Scientist: The target is a DUF4065 domain-containing protein, with this sequence: MSDHTYRAIDIAKWFVAWADPEDALTNMKLQKLLYYAQGHHLGSNGKPLFSDSLQAWSHGPVVPAVYHEFKRFGAAPIELDDSDDFTWDRIDDDTSFYLGQVWNTYGGFTAARLRNMTHEEAPWLNAWGEGDLRGSTIAVDDMRSFFAPAAQR

The starting minibinder is: MTIKELYNRYEGGEVTQKEFSDLLLELRESEPLSSLSQDLRKKVKKAYAKGTYPFKPSGGYSPSDNPDDEDDAADQRAYASGDDDPEDRRRR

Predicted starting complex, target first:
């Protein structure tokens, strides 16, 4: 797999499409899944999964472009319809498998629980700066280091 | 082949985990996962990407410890307002 890097919106739509109808994703939960997908990809492969930056908001990491895309749903579950441009083949097979692993690890948590987990992790904490750096970009190097395999201490 | 037939072959050992996952990706383009019975859909999704993950959530949290829905819903409504996001441009 050469230098393929996705847009976060394509990854986001994969998660939305994968979620069960009984437990459809909200915007807040979606952002946390994107954070963990990017973080573990950086930790394991050294390269980002998507090109979009994450920012430290008070409720945890956010990809602003994705937040704005789905803000029309408010706090309600996100629904893709026929006018959305999503098809499964937008994401290659190896990446789809990886996203399934991320989902199996994190998809069962509530949005609030995921946010609380991110509040205890260096990437968000460093960018948040005790509240005086809100909206700052979460450093790729911080994510790479934090999510690196446990063999690094 | 249908997704049900694929799952039966996987469960019977006729296809590997990777073969199951690859074939599922092809079949779902024409047979939506939402069209499956709830029981089959959950089994299929559980089988997809099944295996030991290198990831573990920090702090030892478990999904079975989820907080009550009312607290989560209020947090999600506050999130949707965009109050604390400078790039959200002010509340509209």
């Amino acid at each position: 797999m050469s230098d393929h890097t996705y847009r976060a919106i394509d990854i986001a739509k994969w998660f939305v499409a994968w979620a069960d109808p009984e437990d459809a994703l909200t915007n807040m939960k979606l952002q946390k899944l994107l954070y963990y997908a990017q973080g573990h990809h950086l930790g394991s492969n050294g390269k980002p999964l998507f090109s979009d930056s994450l920012q430290a908001w008070s409720h945890g990491p956010v990809v602003p472009a994705v937040y704005h895309e789905f803000k029309r749903f408010g706090a309600a579950p996100i629904e893709l319809d026929d006018s959305d441009d999503f098809t499964w083949d937008r994401i290659d097979d190896d990446t789809s498998f990886y996203l399934g692993q991320v989902w199996n690890t994190y998809g069962g948590f509530t949005a609030a629980r995921l946010r609380n987990m991110t509040h205890e992790e260096a990437p968000w904490l460093n960018a948040w700066g005790e509240g005086d750096l809100r909206g700052s970009t979460i450093a790729v190097d911080d994510m790479r280091s934090f999510f690196a395999p446990a063999a690094q201490r | 082949m249908t997704i049900k037939e694929l799952y039966n072959r996987y469960e019977g050992g006729e296809v590997t985990q990777k073969e199951f996952s690859d074939l599922l990706l092809e079949l779902r383009e024409s047979e939506p996962l939402s069209s499956l019975s709830q029981d089959l859909r959950k089994k299929v999704k559980k089988a997809y990407a099944k295996g030991t993950y290198p990831f573990k959530p920090s702090g030892g949290y478990s999904p079975s410890d989820n907080p009550d829905d009312e607290d989560d819903a209020a947090d999600q409504r506050a999130y949707a307002s965009g109050d604390d996001d400078p790039e959200d441009r002010r509340r509209r």

Colleague: The structures and outcomes that follow are computed predictions, plausible but unconfirmed by measurement.

Scientist: What does asparagine in place of the binder's Ser81 do?

Colleague: Ser81, in helix 4, has no lasting contact with the target. The mutant ranks level with the start, which remains the running best. Asparagine finds no partner either, which probably explains the tie.

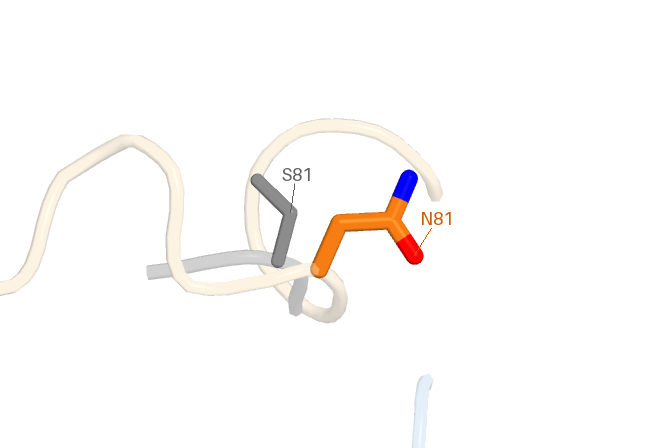
Asparagine (orange) in place of Ser81 (gray), with no target residue (blue in other close-ups) near enough to draw. Throughout, dashed lines are the polar contacts of just the one model drawn; the description keeps to bonds found in a majority of the models.

Scientist: And tyrosine in place of Gln76?

Colleague: This helix 4 glutamine lies against the target's Thr26, Met28 and Ala111 and hydrogen-bonds to Thr26. The mutation is predicted to be tolerated, without a gain, and is not kept. Tyrosine loses the bond but covers the same residues, suggesting that the bond is dispensable.

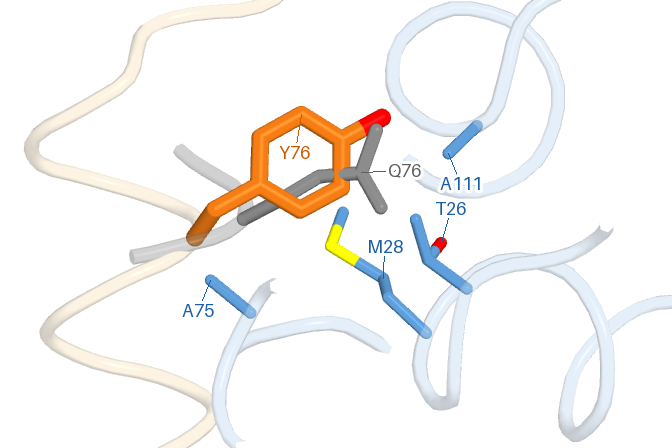
Tyrosine in place of Gln76, with target Thr26, Met28, Ala75 and Ala111.

Scientist: What about glutamine in place of Arg41?

Colleague: From helix 3, Arg41 forms salt bridges with the target's Asp20 and Glu22. The mutant ranks better and becomes the running best. Glutamine makes no persistent contact here, but helix 2 changes partners: binder Gln17 meets target Phe97, and binder Leu25 trades target Asp93 for Trp88. Releasing the bridges may let the helices settle differently, though the contacts offer no clear explanation.

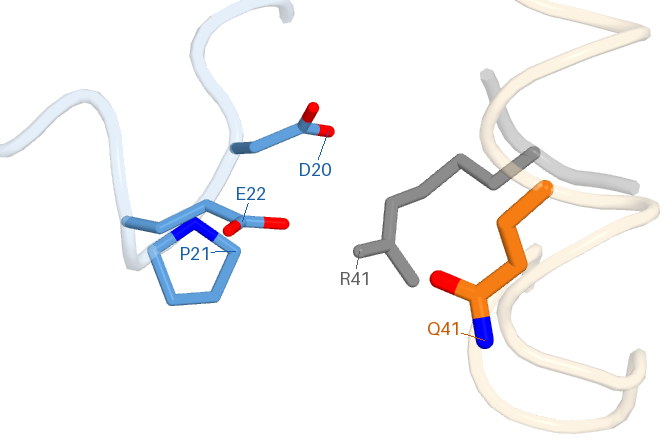
Glutamine in place of Arg41, with target Asp20, Pro21 and Glu22.

Scientist: With Gln41 carried forward, how does valine in place of Asp75 fare?

Colleague: Asp75, in helix 4, touches the target's Ala112 and pairs with its positively charged Arg115. The ranking hardly moves, so aspartate stays. Valine nestles against target Met28, Ala112 and Arg115, and that nonpolar contact may offset the lost salt bridge.

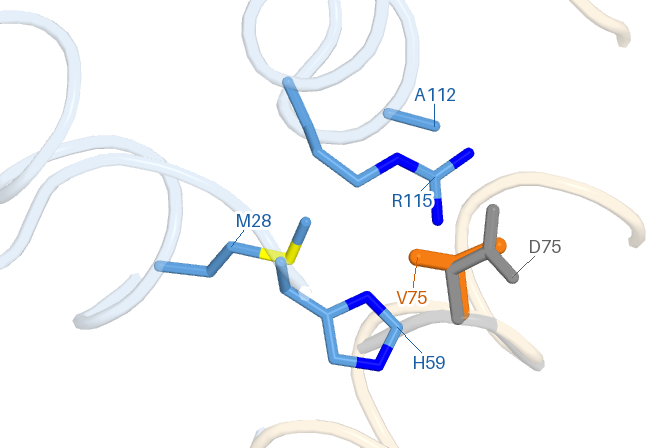
Valine in place of Asp75, with target Met28, His59, Ala112 and Arg115.

Scientist: Glutamine in place of Asn66?

Colleague: This loop asparagine hydrogen-bonds to the target backbone at Gly108 and Thr110 and rests on Phe109 and Thr110. The mutant scores about even with the running best and is set aside. Glutamine preserves those interactions, also bonding to the side chain of target Thr110 and reaching Arg113. Apparently either amide serves, and extra contacts need not help.

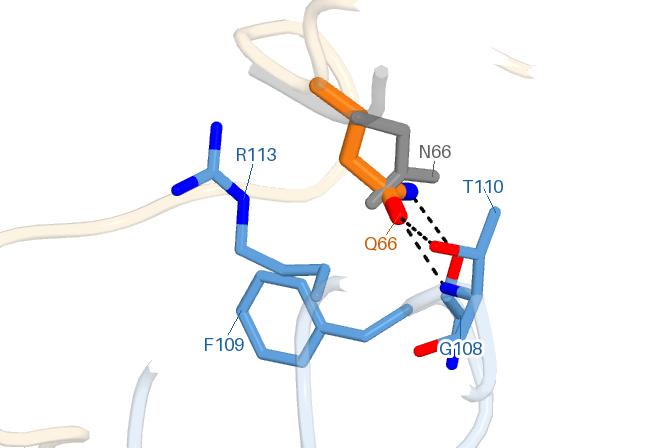
Glutamine in place of Asn66, with target Gly108, Phe109, Thr110 and Arg113.

Scientist: What happens with arginine in place of Asp22?

Colleague: Asp22, in helix 2, sits against the target's Asp93, although both are negative. The mutant ranks worse and is dropped. Reversing the charge could in principle create a salt bridge, but arginine holds no stable contact. Losing the existing contact may cost more than relieving the repulsion saves.

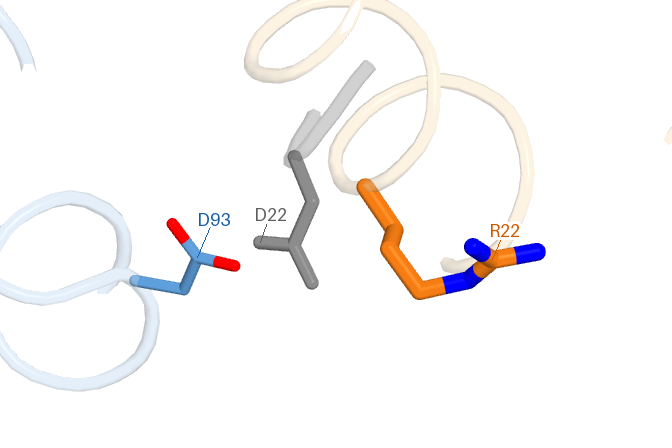
Arginine in place of Asp22, with target Asp93.

Scientist: And threonine in place of Gln17?

Colleague: Gln17, also in helix 2, leans on the target's Phe97. The mutation is predicted to be neutral, so glutamine remains. The shorter threonine loses that contact, while gains elsewhere, including a salt bridge from binder Lys42 to target Glu22, may compensate.

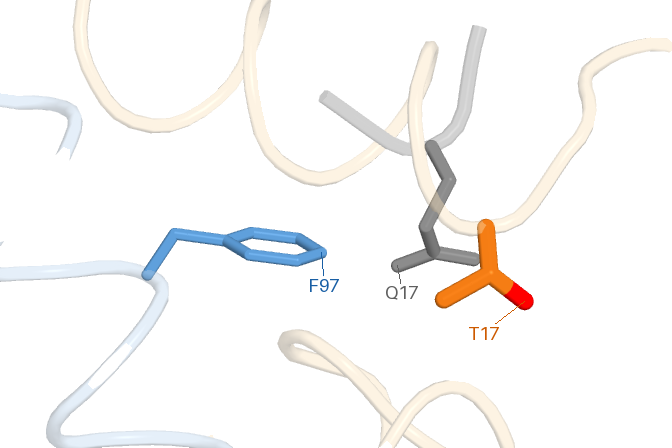
Threonine in place of Gln17, with target Phe97.

Scientist: How about glutamine in place of Pro67?

Colleague: This loop proline rests against the target's Arg113. The mutant scores below the running best and is discarded. Glutamine only grazes target Thr110 and Arg113, so it seems to give up a close contact without supplying another.

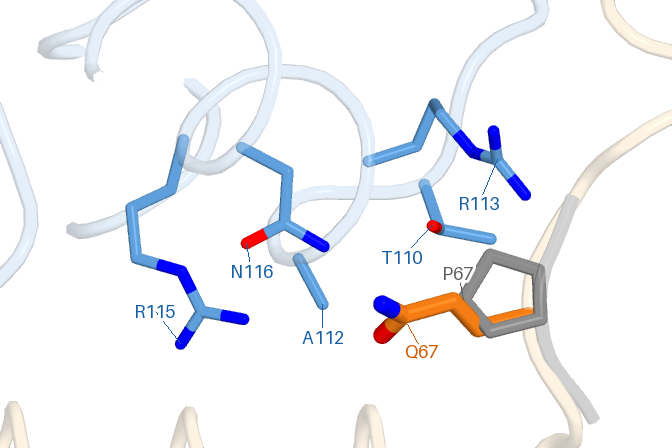
Glutamine in place of Pro67, with target residues including Thr110 and Arg113.

Scientist: And serine in place of Pro67?

Colleague: The same contact between proline and target Arg113 is at stake. This mutation is predicted to be tolerated, with no advantage, and proline stays. Serine hydrogen-bonds to that arginine. Together, the two mutants suggest that engaging Arg113 matters more than proline's rigidity.

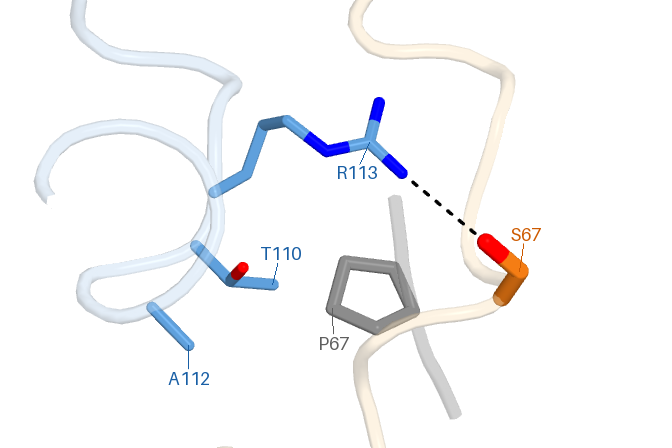
Serine in place of Pro67, with target Thr110, Ala112 and Arg113.

Scientist: What does phenylalanine in place of Tyr79 do?

Colleague: Tyr79, in helix 4, sits among the target's Asn27, Met28, His59, Val62 and Tyr67, its backbone hydrogen-bonded to Tyr67. The mutant scores above the running best and replaces it. Phenylalanine retains all of this and also touches target Gln31. This partly nonpolar pocket probably prefers a plain ring, since burying a hydroxyl without a bonding partner is costly.

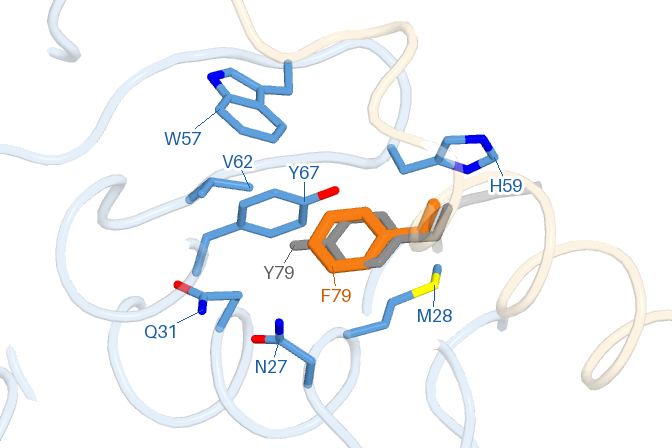
Phenylalanine in place of Tyr79, with target Asn27, Met28, Gln31, Trp57, His59, Val62 and Tyr67.

Scientist: Keeping Gln41 and Phe79, what about alanine in place of Tyr61?

Colleague: This loop tyrosine lies across the target's Phe109, Arg113 and Met117 and hydrogen-bonds to its Glu120. The mutant ranks far worse, so tyrosine stays. Alanine still touches Phe109 and Met117 but loses Arg113 and Glu120. A methyl group likely cannot substitute for a broad ring with a polar tip.

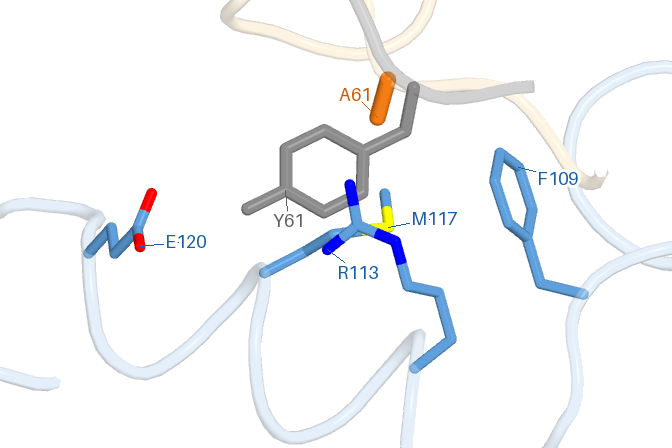
Alanine in place of Tyr61, with target Phe109, Arg113, Met117 and Glu120.

Scientist: Serine in place of Phe55?

Colleague: Phe55 reaches from the same loop in among the target's His40, Tyr98, Gln101, Val102, Thr105 and Tyr106. The mutation is predicted to be severely damaging and is rejected. The mutant cannot be placed reliably on the target, so its contacts are unknown. Small, polar serine presumably leaves that pocket unfilled.

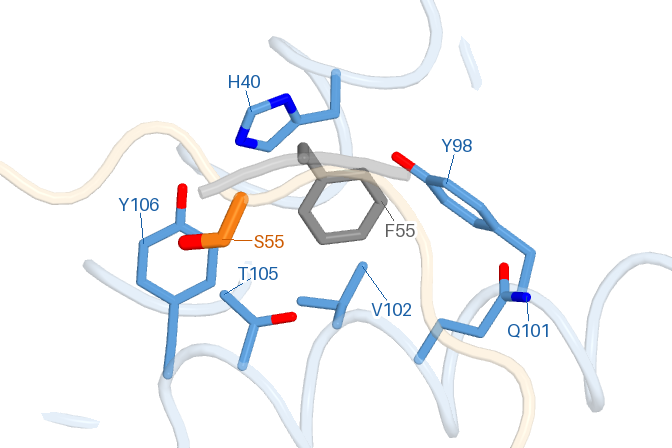
Serine in place of Phe55, overlaid on the earlier design's pose, with target His40, Tyr98, Gln101, Val102, Thr105 and Tyr106.

Scientist: How does arginine in place of Lys56 fare?

Colleague: Lys56, next along the loop, only brushes the target's Tyr106. The mutant scores far below the running best, and lysine is retained. Arginine's contact is just as faint, while binder Phe55 loses touch with Tyr106. The bulkier charged group might disturb its neighbor, but the contacts do not account for so large a drop.

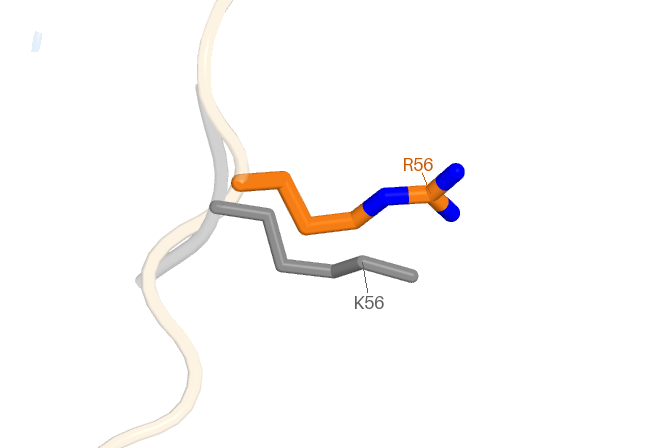
Arginine in place of Lys56, with no target residue close enough to show.

Scientist: What about leucine in place of Thr52?

Colleague: This loop threonine makes only glancing contact with the target's Gln101. The mutation is predicted to be advantageous and joins the running best. Leucine presses against target Phe97 and Gln101, and its backbone hydrogen-bonds to Asn104. The longer nonpolar side chain probably covers this patch better. Contacts also shift elsewhere: binder Arg28 gains salt bridges to target Asp93 and Asp94, while binder Gln17 and Lys18 leave Phe97.

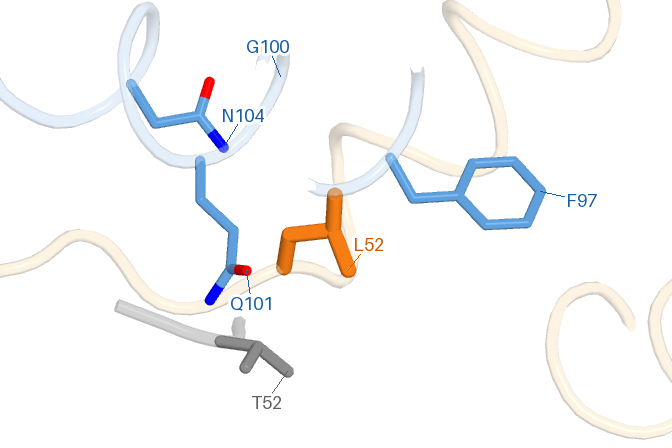
Leucine in place of Thr52, with target Phe97, Gly100, Gln101 and Asn104.

Scientist: With Leu52 included, what does glutamate in place of Tyr53 do?

Colleague: Tyr53, in the loop, hydrogen-bonds to the target's Gln101 through its own backbone. The mutant ranks about the same and is not adopted. Glutamate keeps that bond, which likely explains why the side chain makes little difference.

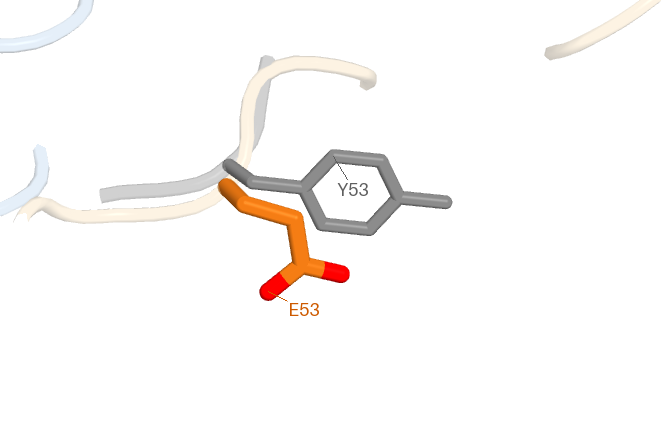
Glutamate in place of Tyr53, with no target residue near enough to appear.

Scientist: Which design is best overall?

Colleague: The one with glutamine in place of Arg41, leucine in place of Thr52 and phenylalanine in place of Tyr79. It ranks far better than the start, and its interface is predicted with confidence. Its sequence is: MTIKELYNRYEGGEVTQKEFSDLLLELRESEPLSSLSQDLQKKVKKAYAKGLYPFKPSGGYSPSDNPDDEDDAADQRAFASGDDDPEDRRRR

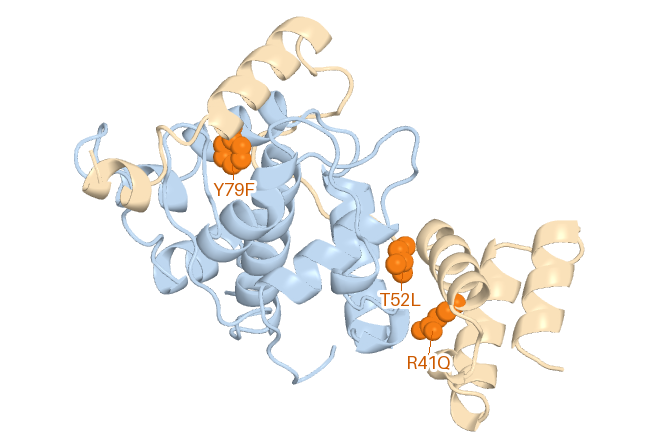
The final complex, with the target pale blue, the binder pale orange and side chains that differ from the start as orange spheres.

Scientist: So what does this target want from a binder?

Colleague: The predictions favor aromatic anchors: phenylalanine at binder position 55 beside target Tyr98 and Val102, tyrosine at 61 spanning target Phe109 and Glu120, and phenylalanine at 79 by target Met28 and Val62. They also favor leucine at 52 against target Phe97, and glutamine over arginine at 41, which in the final complex meets target Trp88 and Asp89. Position 67 does best with a compact residue that engages target Arg113, such as proline or serine.

Binder positions 17, 53, 66, 75, 76 and 81 each tolerate the one alternative tried. The predictions argue against small side chains at 55 and 61, glutamine at 67, and arginine at 22 or 56, even though the first arginine looks complementary in charge and the second looks conservative.